Designing a nanobody against a DnaA C-terminal domain-containing protein

The target, a chromosomal replication initiator DnaA C-terminal domain-containing protein: MELEYLIKKVNKHFNCDITQNSRERELVMARAVYFWLAKYTSKKSMKKIGAAVGRDHASVVYALSNLDNWIKWDDFFRVDFETLKMIVLSSYETEKITAESLLYKYNNLVIENDVLKKQLKKYQK

The starting nanobody, numbered sequentially: DVQLVESGGGLVHPGGSLRLSCAASGRTSSIKTMGWFRQAPGKDREFVAAIKLSNGLTYYADSVQGRFTISRDNDKNSVYLQMNSLKPEDTAVYYCAATEKFILFRGAERYDYWGRGTQVTVSS

Predicted starting complex, target first:
Amino acid sequence: MELEYLIKKVNKHFNCDITQNSRERELVMARAVYFWLAKYTSKKSMKKIGAAVGRDHASVVYALSNLDNWIKWDDFFRVDFETLKMIVLSSYETEKITAESLLYKYNNLVIENDVLKKQLKKYQK
Amino acid sequence: DVQLVESGGGLVHPGGSLRLSCAASGRTSSIKTMGWFRQAPGKDREFVAAIKLSNGLTYYADSVQGRFTISRDNDKNSVYLQMNSLKPEDTAVYYCAATEKFILFRGAERYDYWGRGTQVTVSS
Repeated sequence: MELEYLIKKVNKHFNCDITQNSRERELVMARAVYFWLAKYTSKKSMKKIGAAVGRDHASVVYALSNLDNWIKWDDFFRVDFETLKMIVLSSYETEKITAESLLYKYNNLVIENDVLKKQLKKYQK
Repeated sequence: DVQLVESGGGLVHPGGSLRLSCAASGRTSSIKTMGWFRQAPGKDREFVAAIKLSNGLTYYADSVQGRFTISRDNDKNSVYLQMNSLKPEDTAVYYCAATEKFILFRGAERYDYWGRGTQVTVSS
């Protein structure tokens, strides 16, 4: 996904500007959500991901390393993160639905069906 | 400044319903989230529900989840709390609250503006 698109989504969700030069906790936390989404959905380096919002590589590492704790201990922030993640990833997954994903699901269902058929034959005899 | 005015409180029997309203006035453009707290006699204020004004995302205390619904009308700078299946333990003064912060935390200290409160009494 393009970094500018992710920046716009995070800014809209939180009603803020993550490109501001500020260390305020709210902005640090909102940028961490952007960093996570960009790392998960783009092929960009952490240096490029940080530069798009005026932050260096160290700031990206710091924010990502703390993100798990913030979502673990703050259920309101966890709701914010999971909601935006669902919105962004549903768009991403819709565009990335592939024959490989469908084939994987098909193969798992075939295996399950075969197991159930064998179980049914056991009772039929 | 921002003023918050609650309405809709009253006396109901257990299992009944009430709808609370909160209208915001003044410099409301900076408000990011509005919500409800309640305070029973001798207890601290507790979080009930909140809604982000920008995207409609809602947050509920476990004790009210599934029974209460918060909603907004941004054109009227108002939020509403629909309270269903009311229990005696829901008896409290209900306060409307608002904050300029865009990331929410639990706790009354995070909210910048408060209404005067409206009494809700659930009794047989």

All structures and binding effects here are computed, not measured.

1. What happens with F102Y, which adds a hydroxyl in the binder's CDR3? The calculation disfavors it. Neither version settles into a reliable pose, so contacts cannot say why. The starting design remains the running best.

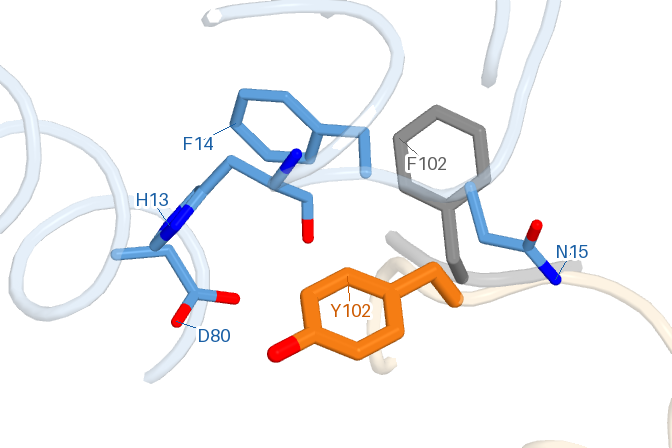
F102Y, superposed near target H13, F14, N15 and D80, with the old side chain gray, the new one orange and target residues blue. These views use one predicted model apiece and draw its polar contacts as dashes; the discussion ignores those that don't recur across predictions.

2. How does the binder fare with N55K in CDR2 and R106E in CDR3? The pair comes out behind in the prediction and is dropped. The pose is still uncertain, so neither charge change can be tied to a contact.

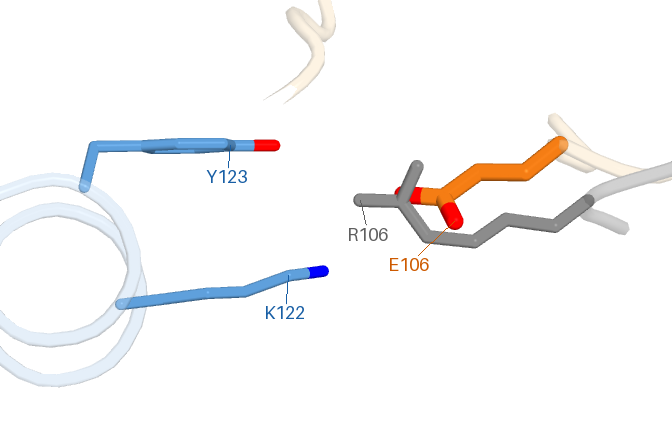
R106E, superposed near target K122 and Y123.

3. What about K52R in CDR2 with F105R in CDR3? The calculation strongly favors them, and a credible pose emerges. Binder R52 lies against target H13 and F14 and forms a salt bridge with D80. Binder R105 pairs with target D74, though close to the like-charged R25. Both arginines find acidic partners, but their shares of the gain cannot be separated. This becomes the running best.

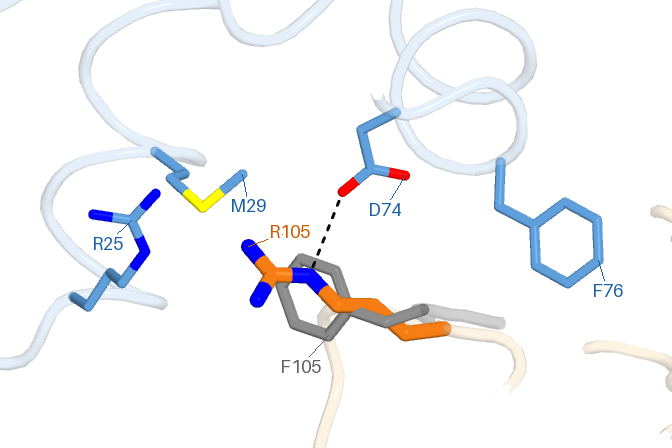
F105R with target R25, M29, D74 and F76.

4. What follows from N55T and R105V? They come out behind in the prediction and are discarded. Binder T55 touches target H13 without asparagine's hydrogen bond. V105 rests on target F76, escaping R25 but giving up the D74 salt bridge. Binder I103 and L104 gain contacts while R52 and Y59 lose some. The missing polar bonds may outweigh the new packing.

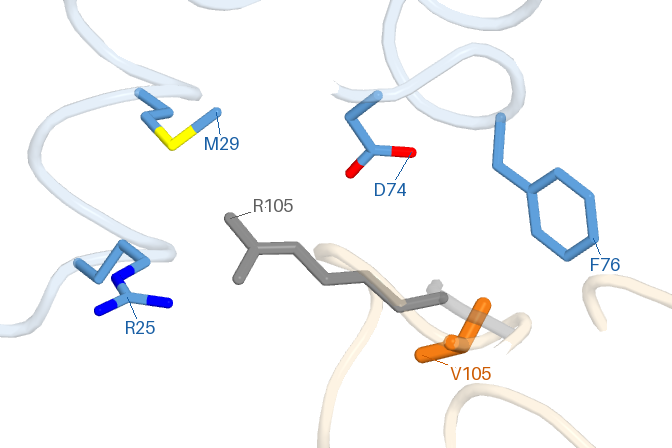
R105V with target R25, M29, D74 and F76.

5. How does R105K compare? It is predicted to be advantageous and joins the running best. The lysine keeps the salt bridge to target D74, packs against that residue, and no longer sits close to target R25. Less repulsion is a plausible reason.

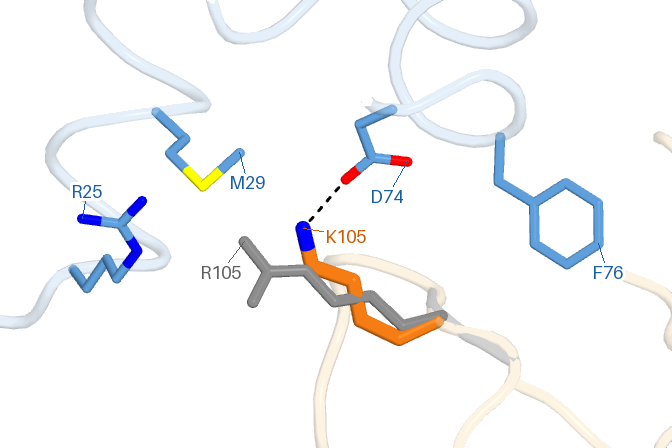
R105K with target R25, M29, D74 and F76.

6. And L104I together with the reversal K105R? The pair comes out ahead in the prediction and is kept. Binder I104 contacts target F76 as leucine did, R105 again sits by target D74 and R25, and binder F102 now reaches target A30. This design differs from that of step 3 only by L104I, so isoleucine earns the credit, perhaps because its branching near the backbone helps shape CDR3.

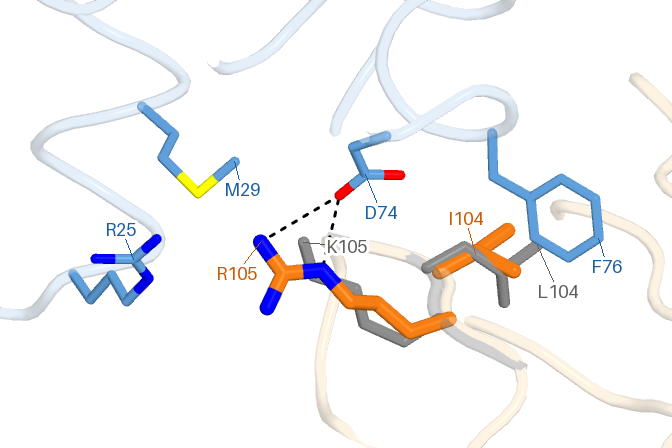
K105R and L104I with target R25, M29, D74 and F76.

7. What does Y59M do in CDR2? It is predicted to be very damaging and is dropped. Tyrosine packs against target F76, V79 and D80 and hydrogen-bonds to D80, whereas methionine keeps only F76 and V79. Binder contacts around target H13 and N15 also rearrange. A flexible, nonpolar side chain seems a poor substitute for a ring whose hydroxyl reaches an acid.

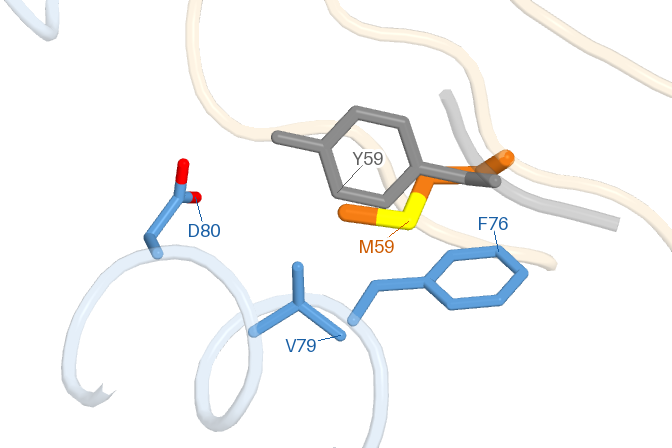
Y59M with target F76, V79 and D80.

8. What comes of S54D in CDR2 with R106K? The calculation strongly disfavors them, and the pose becomes unreliable. In the running best, which stands, binder S54 hydrogen-bonds to the backbone of target H13, while R106 pairs with target D75 and lies on F76. Aspartate cannot donate serine's hydrogen bond and lysine lacks arginine's flat tip, so either could be responsible.

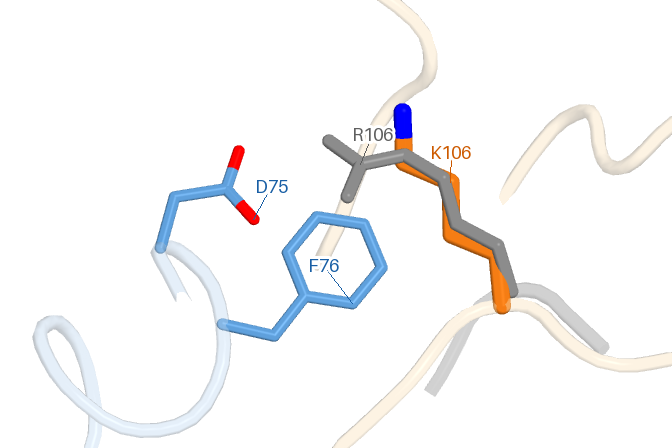
R106K, superposed near target D75 and F76.

9. How does F102Y fare in the present background? It comes out behind in the prediction and is set aside. Phenylalanine nestles among target F14, C16, E26, L27 and A30. Tyrosine retains only C16 and E26, along with the hydrogen bond from its backbone to E26. The hydroxyl probably keeps the ring from seating in this largely nonpolar pocket.

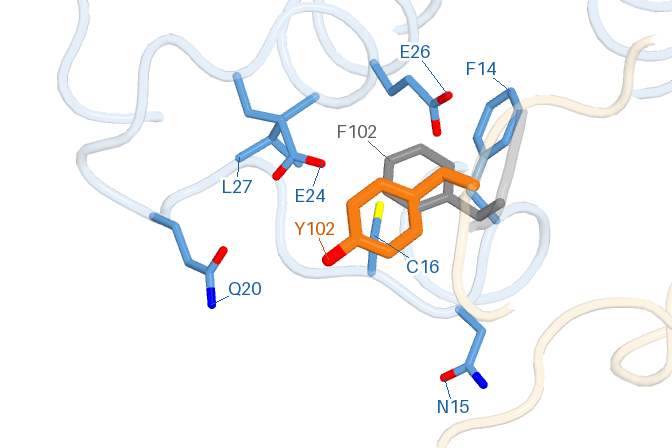
F102Y with target F14, C16, E26, L27 and their neighbors.

10. What about S54Y with R105K? The pair falls far behind in the prediction and is not kept. Binder Y54 trades the hydrogen bond to the target H13 backbone for packing on F14 and N15, and binder R52 loses touch with H13. K105 now sits near target R25 without a salt bridge to D74. Lysine helped in step 5, which casts suspicion on the bulky tyrosine, though this step does not isolate it.

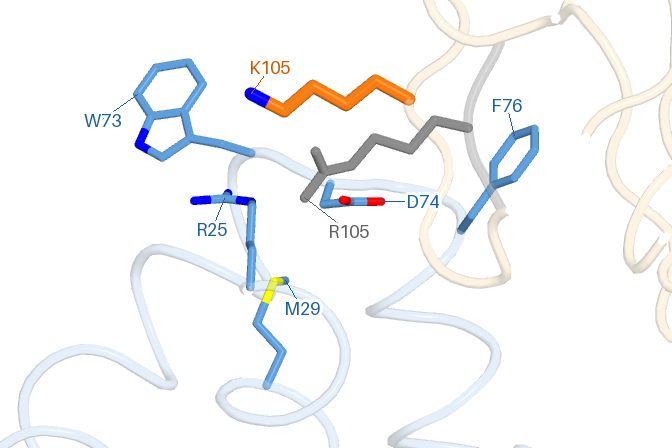
R105K with target R25, M29, W73, D74 and F76.

11. Where do N55T and I103P lead? They are predicted to be very damaging, leave no dependable pose and are discarded. In the running best, binder N55 hydrogen-bonds to target H13, while I103 packs among target F14, E26, M29 and F77 and bonds to E26 through its backbone. Proline has no backbone NH to donate, a likely problem, although T55 may contribute.

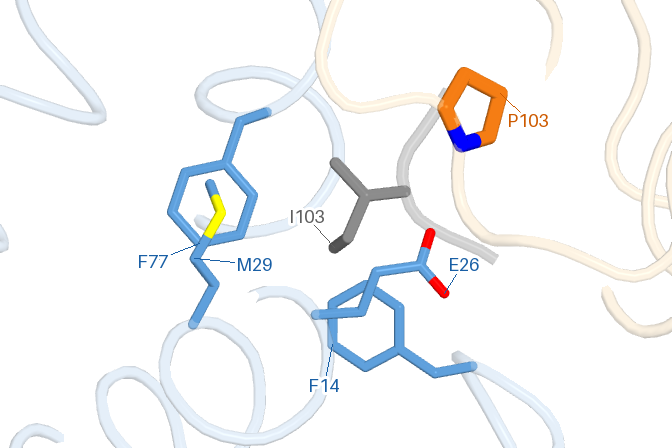
I103P, superposed near target F14, E26, M29 and F77.

12. What is the effect of T33A in CDR1? The calculation favors it, and it enters the running best. Neither side chain makes lasting contact with the target, and the only other change is that binder I104 eases away from target F76. The contacts do not explain this gain.

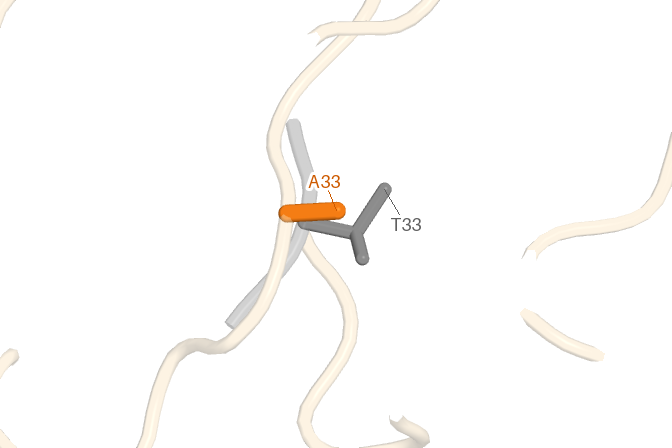
T33A, with no target residue close enough to be drawn.

13. How does I104P turn out? It comes out far behind in the prediction and is dropped. Proline packs on target F76, which isoleucine now only grazes, and binder R105 adds packing on target D74. However, binder F102 loses its backbone bond to target E26, R52 leaves target H13, and Y59 packs less on target D80. Proline probably distorts the loop, spoiling contacts well beyond its own.

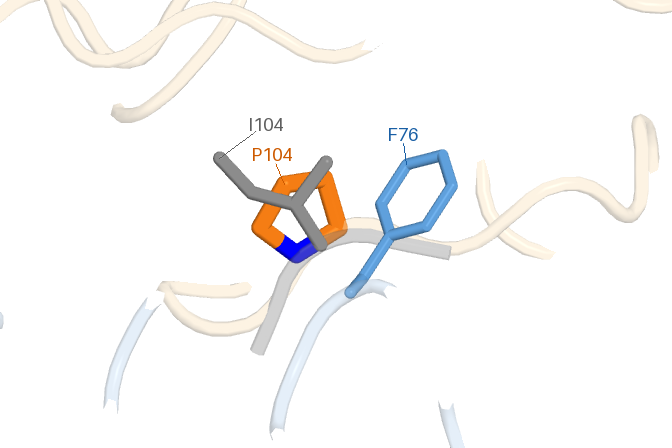
I104P with target F76.

14. What happens when Y59F is combined with F102R? The calculation strongly disfavors the pair, and the running best holds. Binder F59 keeps target F76 and V79 but loses D80. R102 gains a salt bridge to target E24 and keeps its backbone bond to E26, yet packs only on C16. Binder K32, R52 and I103 also lose contacts. Both mutations echo the losses of steps 7 and 9, and the new salt bridge apparently cannot compensate.

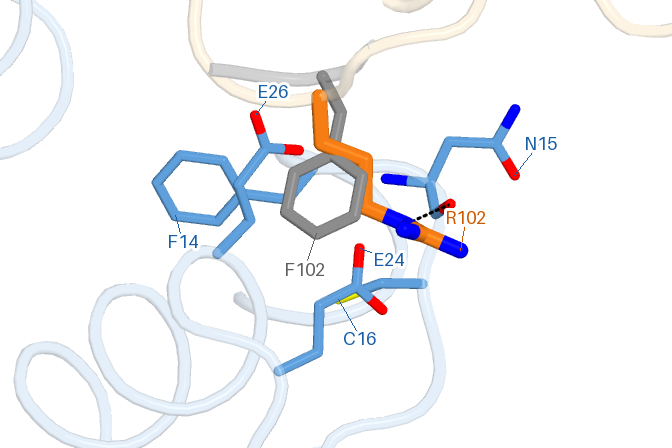
F102R, superposed near target F14, N15, C16, E24 and E26.

15. And F102W? It is predicted to be very damaging and is left behind. Tryptophan still touches target F14, C16, E26 and L27 but misses A30, and a hydrogen bond to the E26 backbone replaces the one made by the binder's backbone. Binder K32 also loses its bond to the target N15 backbone. The pocket seems sized for phenylalanine.

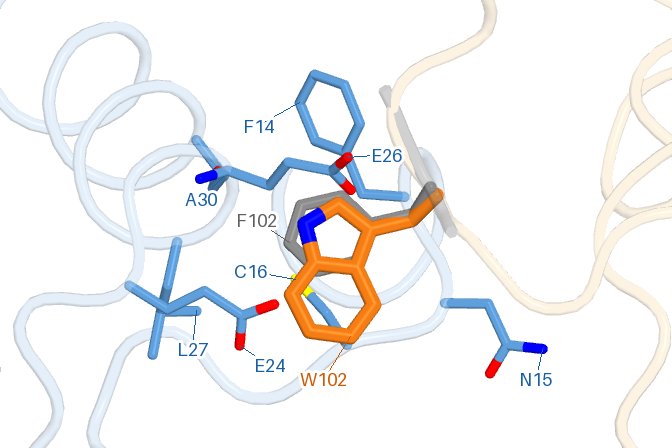
F102W with target F14, C16, E26, L27, A30 and their neighbors.

16. What does R106L bring? It comes out behind in the prediction and is not adopted. Leucine preserves the packing on target F76 but cannot form the salt bridge with D75, and binder K32 again loses its bond to target N15. Arginine appears to do two jobs here, and leucine only one.

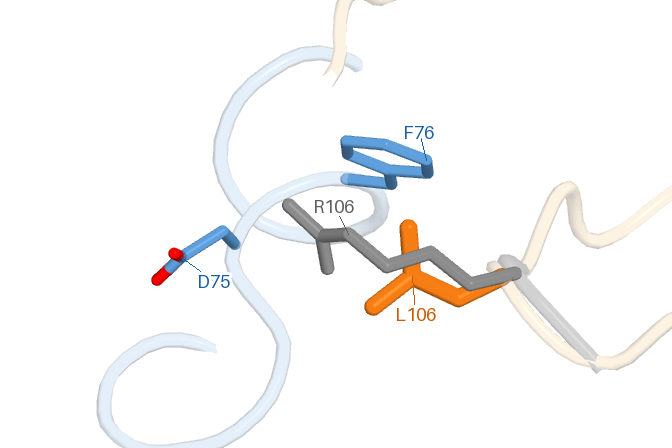
R106L with target D75 and F76.

17. How does I103A fare? The calculation strongly disfavors it, so the running best stands. Alanine touches only target E26, giving up F14, M29, F77 and the backbone hydrogen bond. Binder K101 and F102 lose contacts with target E26 as well. Isoleucine's bulk probably both fills a hydrophobic patch and holds the loop in place.

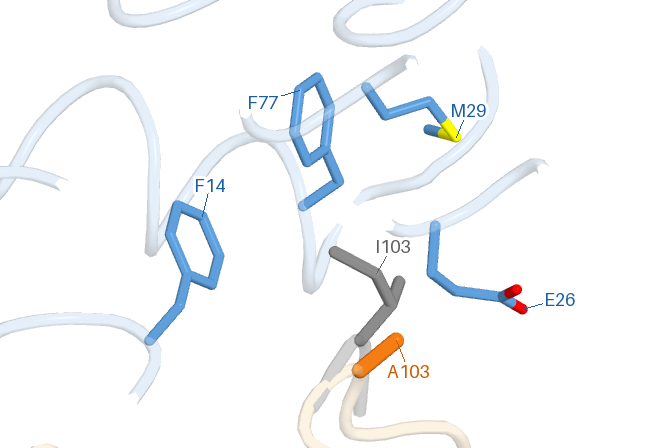
I103A with target F14, E26, M29 and F77.

The overall best is the design from step 12, carrying T33A, K52R, L104I and F105R. It comes out far ahead of the start in the prediction, with a confidently modelled interface.

Its sequence: DVQLVESGGGLVHPGGSLRLSCAASGRTSSIKAMGWFRQAPGKDREFVAAIRLSNGLTYYADSVQGRFTISRDNDKNSVYLQMNSLKPEDTAVYYCAATEKFIIRRGAERYDYWGRGTQVTVSS

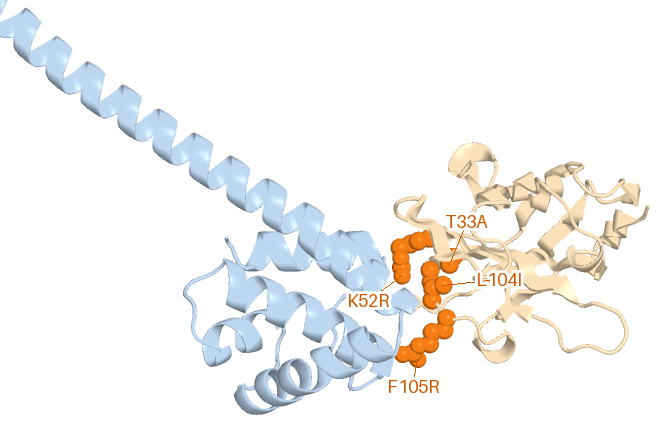
The final complex, with the target pale blue, the binder pale orange and side chains that differ from the start as orange spheres.

What does this target want from a binder? The predictions favor a closely fitted hydrophobic center. Binder F102 fills the pocket of target F14, C16, L27 and A30, I103 covers target F14, M29 and F77, and both hydrogen-bond to target E26 through their backbones.

Around that center, the favored design meets the target's acids with positive charges: binder R52 at D80, R105 at D74, R106 at D75 and R110 at E26. Lysine can also serve at 105, depending on the background. Binder Y59 supplies a ring for target F76 and V79 and a hydroxyl for D80. Small polar S54 and N55 suit the binder's edge against target H13, although they were only changed alongside other mutations. Binder I104 and A33 are favored despite little or no direct contact.

The predictions argue against larger or more polar side chains at binder position 102, shrinking 103, proline at 104 and probably 103, and trading the polar bonds at 59 or 106 for nonpolar packing alone.